The target was a bacterial DUF86 domain-containing protein.

Target sequence: MTEKGKKYLSDILMAIDLIENFIADTTDFDLYQKDLKTQSAVERQLVIIGEALNKLKQTESDLSIQNDKQIIGFRNRLVHAYDSIDNAIVWVIVKRHLLELKKEIRELSN

Starting minibinder: GLGNLSEEEMEELMREAFELWVEEMKAKGFSREEIISILKEFKPPSLSPRYPSFRRVLEALIVRLERRERRQ

Folding the sequences together gives this model.
Amino acid sequence: MTEKGKKYLSDILMAIDLIENFIADTTDFDLYQKDLKTQSAVERQLVIIGEALNKLKQTESDLSIQNDKQIIGFRNRLVHAYDSIDNAIVWVIVKRHLLELKKEIRELSN
Amino acid sequence: GLGNLSEEEMEELMREAFELWVEEMKAKGFSREEIISILKEFKPPSLSPRYPSFRRVLEALIVRLERRERRQ
């Protein structure tokens, strides 16, 4: 793993940890949807994660990551367009796909 | 991949989002019938072209819940 690759792994893990902290008291989607401050914080970290994933894949072209497409693909949508359904999709990404991504990134860090 | 999600991939994420919401409602103690009633009354913005499959996904979920089958 290159030094740049190790940096991107660390950036992804740090951003995931921040998201987990931001939603520690957000127990369900209905609470998330009402919390504009937490939504904004989570969305920014997802953008950071998506950018770091793109750079990681460019630097370490032979890596296989299974849970990156949902995050990268939706990040592109957040940059270009946004509406009220986006919150529900962000919530499922955070609650299902982000946990699995964290496991994958930790394994690559070993 | 740097590409946008396909319409099919977005439809899958929407399905997952609704399924998660249903799981959360059940954990709060809502019955299957109560959940179906709420879903049937949901009126999303009809002028949002970013989610063209929204109606299909919502209707398919309601049908699955009415059949008492796990989602396939």

All structures and effects on binding were computed, not measured, with each outcome reflecting how a structure prediction model rated the interface.

The first variant made E16D and W21Y in the binder's first helix. E16 had touched target V92 and hydrogen-bonded to H97, while W21 lay against target F29 and hydrogen-bonded to D30. The pair was predicted to improve binding and became the baseline. Both smaller residues kept those contacts, and Y21 also packed against target D30. The helix may have seated more closely, since binder A17 and F18 now reached target I89 and I85, respectively.

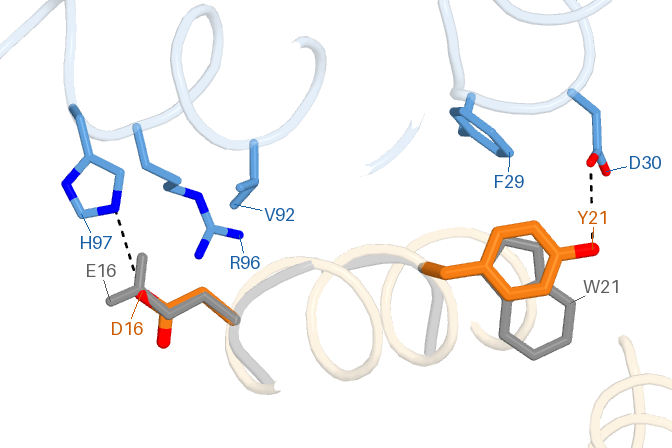
E16D and W21Y, with old side chains in gray, new ones in orange, and target F29, D30, V92, R96 and H97 in blue. Throughout, dashed lines are the polar contacts of just the one model drawn; the text goes by what most predictions agree on, which may be fewer bonds.

Next came M10D and E24Y. M10 had rested on target F74 and R77; E24 touched target D28 and hydrogen-bonded to W91 and the F29 backbone. This variant scored far below the baseline. The binder shifted, with D10 forming a salt bridge to target R77 and Y24 lying against target F29 and D30. These contacts probably could not replace the lost nonpolar packing and hydrogen bonds.

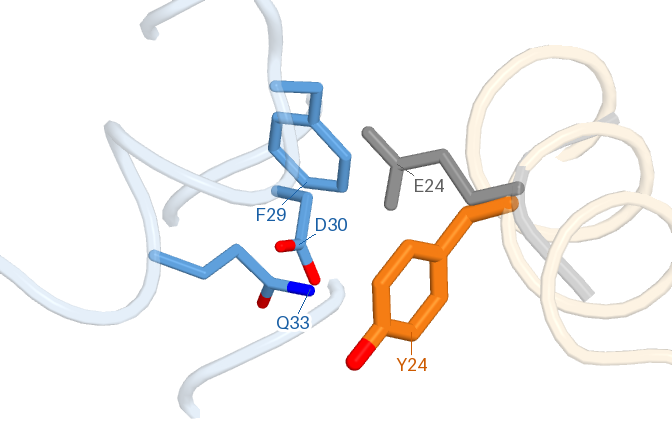
E24Y near target F29, D30 and Q33, with the old binder overlaid on the new pose.

F18S, L20R, Y21F and F54A were combined. Both phenylalanines had touched target I85, L20 sat on target W91, V92 and K95, and Y21 met target F29 and D30. By the model, the variant was much less likely to bind. It could not be placed reliably, so the cause was uncertain, though it gave up both hydrophobic bulk and a hydrogen-bonding hydroxyl.

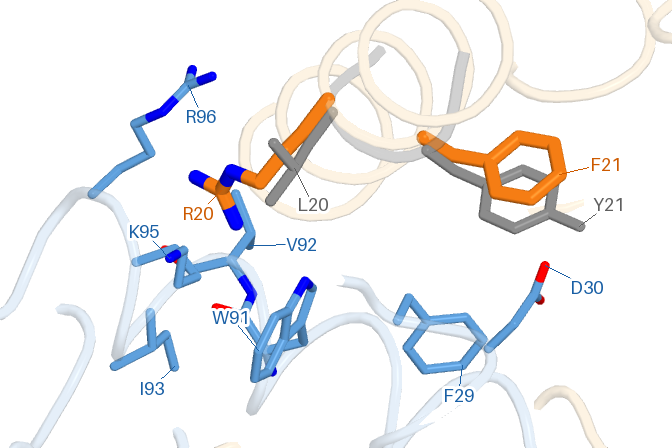
Y21F and L20R overlaid on the earlier pose, near target F29, D30, W91, V92 and K95.

Another variant carried G3T, N4Q, L13V and R50I. G3 had grazed target G73 and N76, N4 hydrogen-bonded to that asparagine, and L13 touched target Q70 and I89. R50 met target R77 and A81 and formed a salt bridge with D86. The predicted effect was strongly negative. The T3 backbone bonded to target N76 in place of residue 4, I50 lay on target R77 and I85, and V13 kept only target I89. Binder M10 also lost its packing, so shortening nearby L13 may have loosened that stretch of helix.

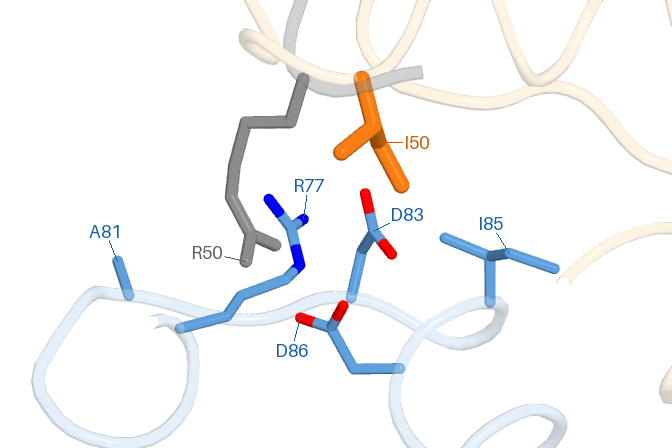
R50I among target R77, A81, D83, I85 and D86.

L5A, D16S and F18L changed residues that had contacted target K69 and G73, V92 and H97, and I85, respectively. Together they were predicted to weaken binding greatly. L18 still reached target I85, but A5 made no lasting contact and S16 lacked the hydrogen bond to target H97. Both were probably too short for their partners.

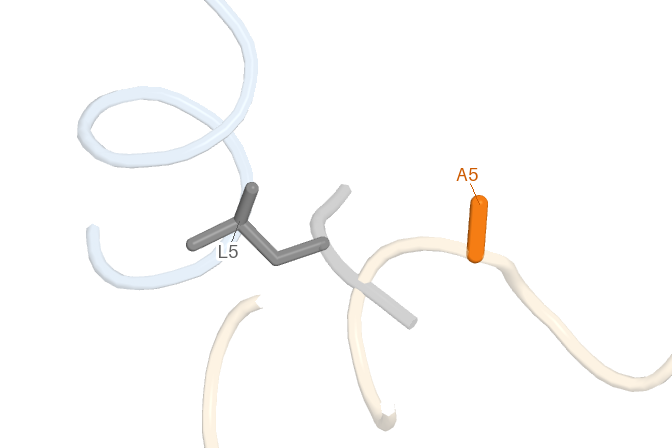
L5A, with the old binder overlaid on the new pose.

M10Y and A17L replaced the methionine on target F74 and R77 and the alanine facing target A88, I89 and V92. The pair scored far below the baseline, and the model found no dependable arrangement. Leucine may have crowded the close approach that alanine allowed, although neither mutation was tested alone.

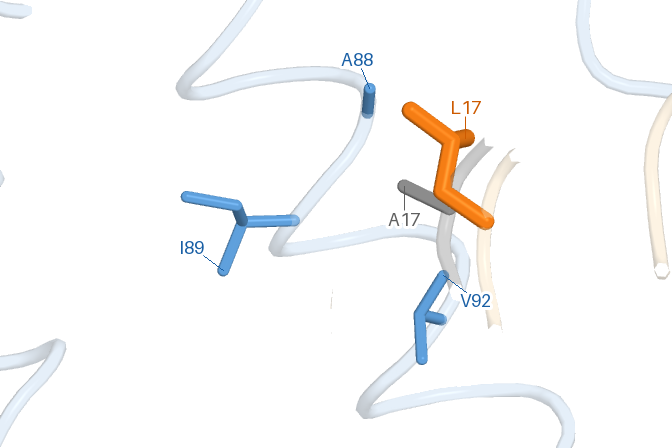
A17L facing target A88, I89 and V92.

G3T, A17I and P45Q followed. G3 had brushed target G73 and N76, A17 faced the same nonpolar patch, and P45 had no regular partner. The set was predicted to impair binding severely. I17 retained alanine's partners and the T3 backbone bonded to target N76, but binder M10, L13 and D16 each lost a contact. The bulkier residue at 17 plausibly propped the helix away from the target.

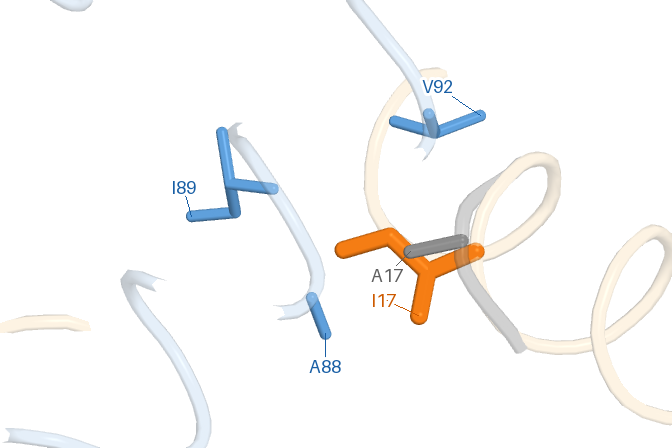
A17I facing target A88, I89 and V92.

In the variant with L20P, P45A and F54Y, the old leucine had covered target W91, V92 and K95, P45 lacked a stable contact, and F54 touched target I85. The predicted effect was large and negative, with no trustworthy complex to inspect. Proline lacks the backbone NH used in helical hydrogen bonds and likely disturbed the first helix.

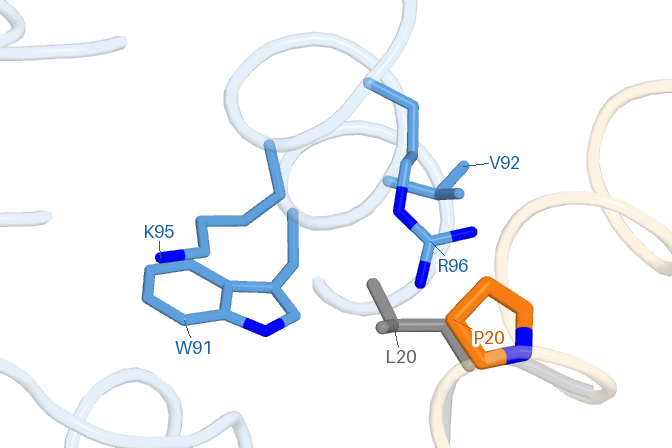
L20P overlaid on the earlier pose, near target W91, V92, K95 and R96.

M10Q, L13S and Y21N altered side chains that had rested on target F74 and R77, Q70 and I89, and F29 and D30, respectively. The model judged this variant far less likely to bind and could not settle on a placement. Polar replacements presumably stripped too much hydrophobic surface from the helix.

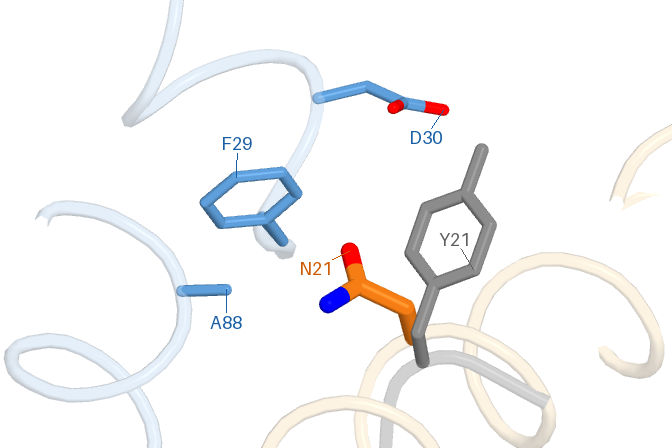
Y21N overlaid on the earlier pose, near target F29, D30 and A88.

G3Y and N4S, both near target N76, were joined by L20E at the leucine covering target W91, V92 and K95. Binding was predicted to weaken sharply. The binder's position was too uncertain to assign contacts, but partly burying a carboxylate against tryptophan and valine may have been costly.

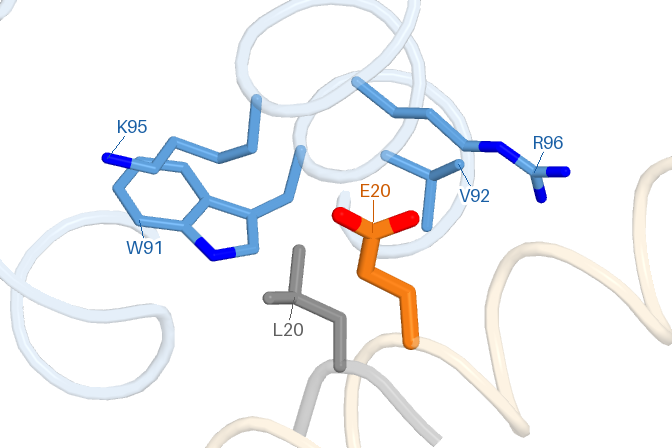
L20E beside target W91, V92, K95 and R96.

L20F and R50L changed that same leucine and the arginine contacting target R77, A81 and D86. The variant scored below the baseline. F20 kept leucine's partners and added target R96, while L50 lay against target R77 and I85 without the salt bridge. Binder D16 lost its packing on target V92, perhaps because the larger ring nudged the helix.

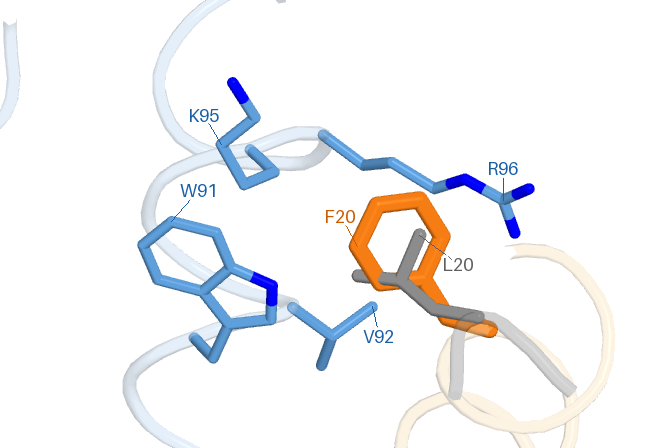
L20F beside target W91, V92, K95 and R96.

G3T, K28H and F54M came next. G3 had skimmed target G73 and N76, K28 formed salt bridges with target D28 and D30, and F54 touched target I85. The combination was predicted to impair binding badly and gave no reliable structure. One possible cause was that histidine, shorter and mostly uncharged, could not replace lysine beside the aspartates.

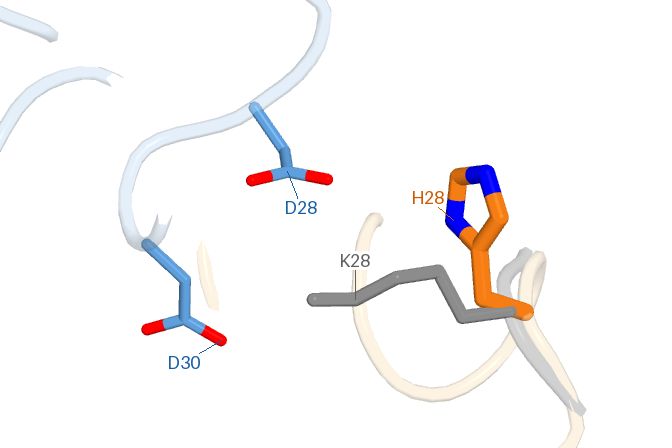
K28H overlaid on the earlier pose, near target D28 and D30.

M10Y was then paired with R50L, replacing the methionine on target F74 and R77 and the arginine at target R77, A81 and D86. Predicted binding was essentially unchanged, and the baseline stayed. Y10 packed against target F74 and I89 and hydrogen-bonded to D86, while L50 only grazed target R77. Tyrosine could thus be accommodated here, which pointed to A17L as the likelier problem in the earlier pairing.

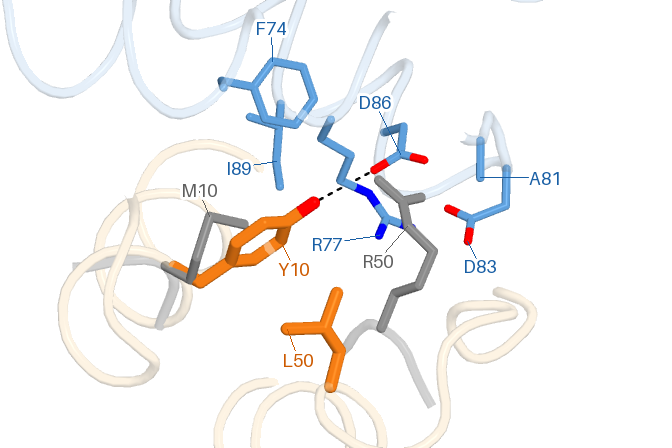
M10Y and R50L near target F74, R77, D86 and I89.

E19S, M25Q and K43R, at positions without lasting target contacts, accompanied R50L, which again removed the salt bridge to target D86. The predicted effect was positive, and all four entered the baseline. S19 hydrogen-bonded to target R96, which also gained a salt bridge and a backbone hydrogen bond from binder D16. L50 lay on target R77 and I85, Q25 brushed target D30, and R43 found no partner. The polar network around target R96 may have helped, as may removing a positive charge beside target R77, but no mutation was isolated.

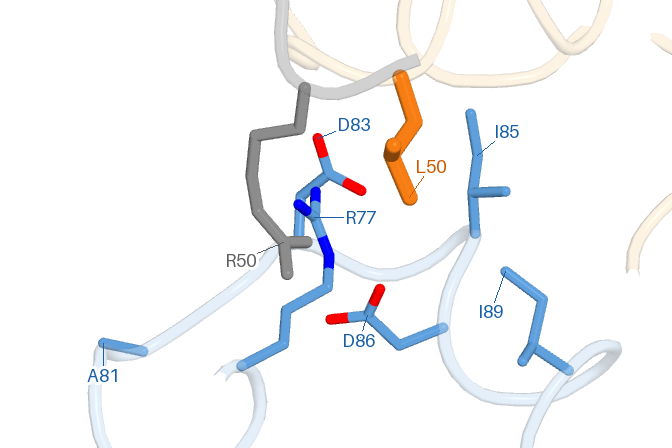
R50L among target R77, A81, D83, I85, D86 and I89.

E9W and D16W replaced two acidic residues. E9 had paired with target K69, and D16 engaged target V92, R96 and H97. By the model, binding became much less likely. W9 touched target Q70, W16 scarcely reached target V92 and R96, and binder S19 lost its hydrogen bond. Bulky neutral rings apparently could not stand in for the salt bridges.

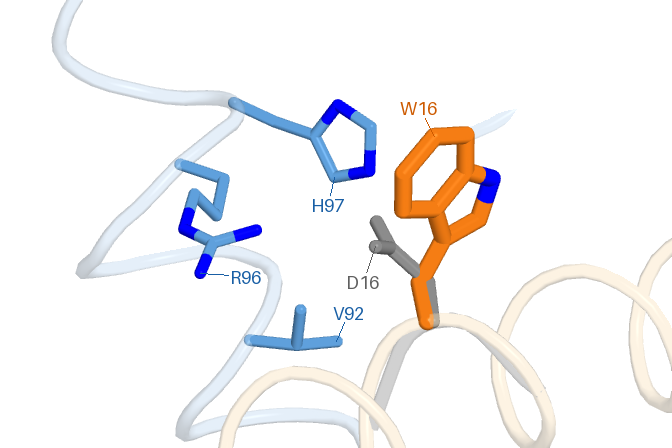
D16W near target V92, R96 and H97.

F42L and S46E in a binder loop were combined with S53I in the third helix; none of the old residues had consistently touched the target. The variant scored above the baseline and replaced it. The new residues made no lasting contacts either, though binder M14 regained packing on target I85. The contacts did little to explain the gain, which may have come from within the binder's fold.

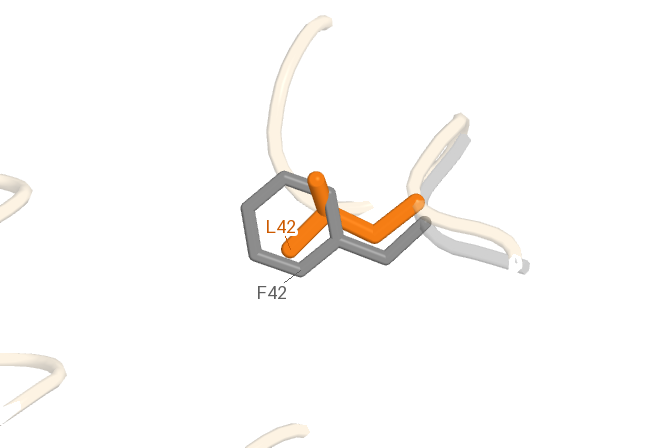
F42L in the binder loop.

L5F, E23A, K28G and F54Q were tried together. L5 had lain on target K69 and G73, and F54 on target I85; E23 paired with target R96, and K28 with target D28 and D30. The mutations were predicted to weaken binding drastically, leaving no credible placement. Removing the salt bridges and putting flexible glycine in a helix could both have contributed.

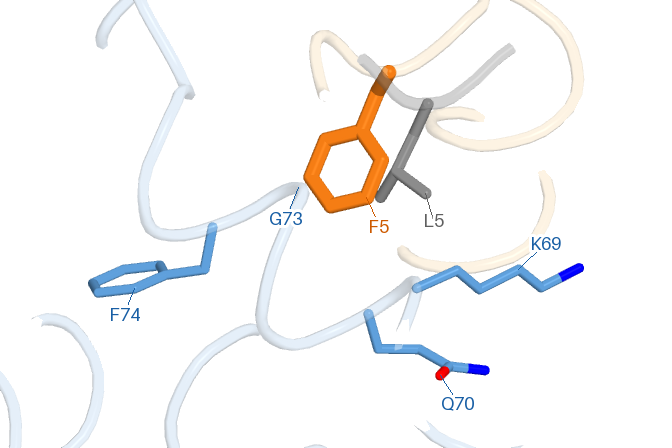
L5F near target K69, Q70, G73 and F74.

The best design carried E16D, E19S, W21Y, M25Q, F42L, K43R, S46E, R50L and S53I. It scored far above the start, with a confidently predicted interface.

Final sequence: GLGNLSEEEMEELMRDAFSLYVEEQKAKGFSREEIISILKELRPPELSPLYPIFRRVLEALIVRLERRERRQ

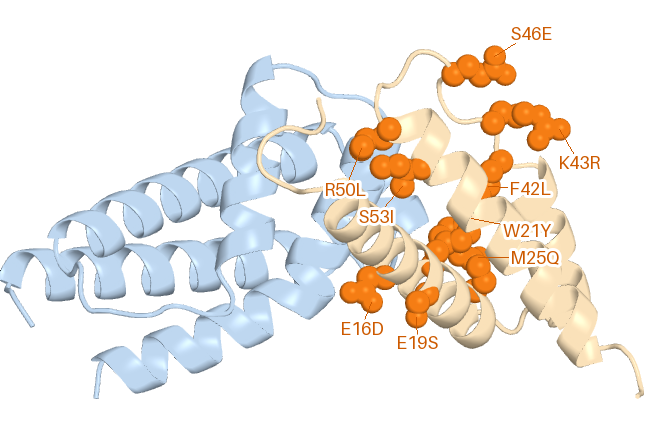
The final complex, with the target in pale blue, the binder in pale orange and side chains that differ from the start as orange spheres.

Overall, the predictions favored a first helix with a closely fitting hydrophobic face: methionine at 10 against target F74 (tyrosine was tolerated alongside R50L), L13 and M14 around target I89, a small alanine at 17 against target V92, leucine at 20 by target W91, and tyrosine at 21 on target F29. Binder L50 and F54 added nonpolar cover for target I85, and L5 lay on target K69 and G73.

Around that core, the model favored complementary polar groups: acidic E9 for target K69; acidic D16 and E23 and the small polar S19 for target R96, with D16 also reaching target H97; E24 for target W91 and the F29 backbone; and basic K28 for target D28 and D30. Although mutations always came in groups, the predictions argued against enlarging position 17, placing a charge or proline at 20, trimming the hydrophobic side chains at 5, 13 and 54, and removing the first helix's salt bridges.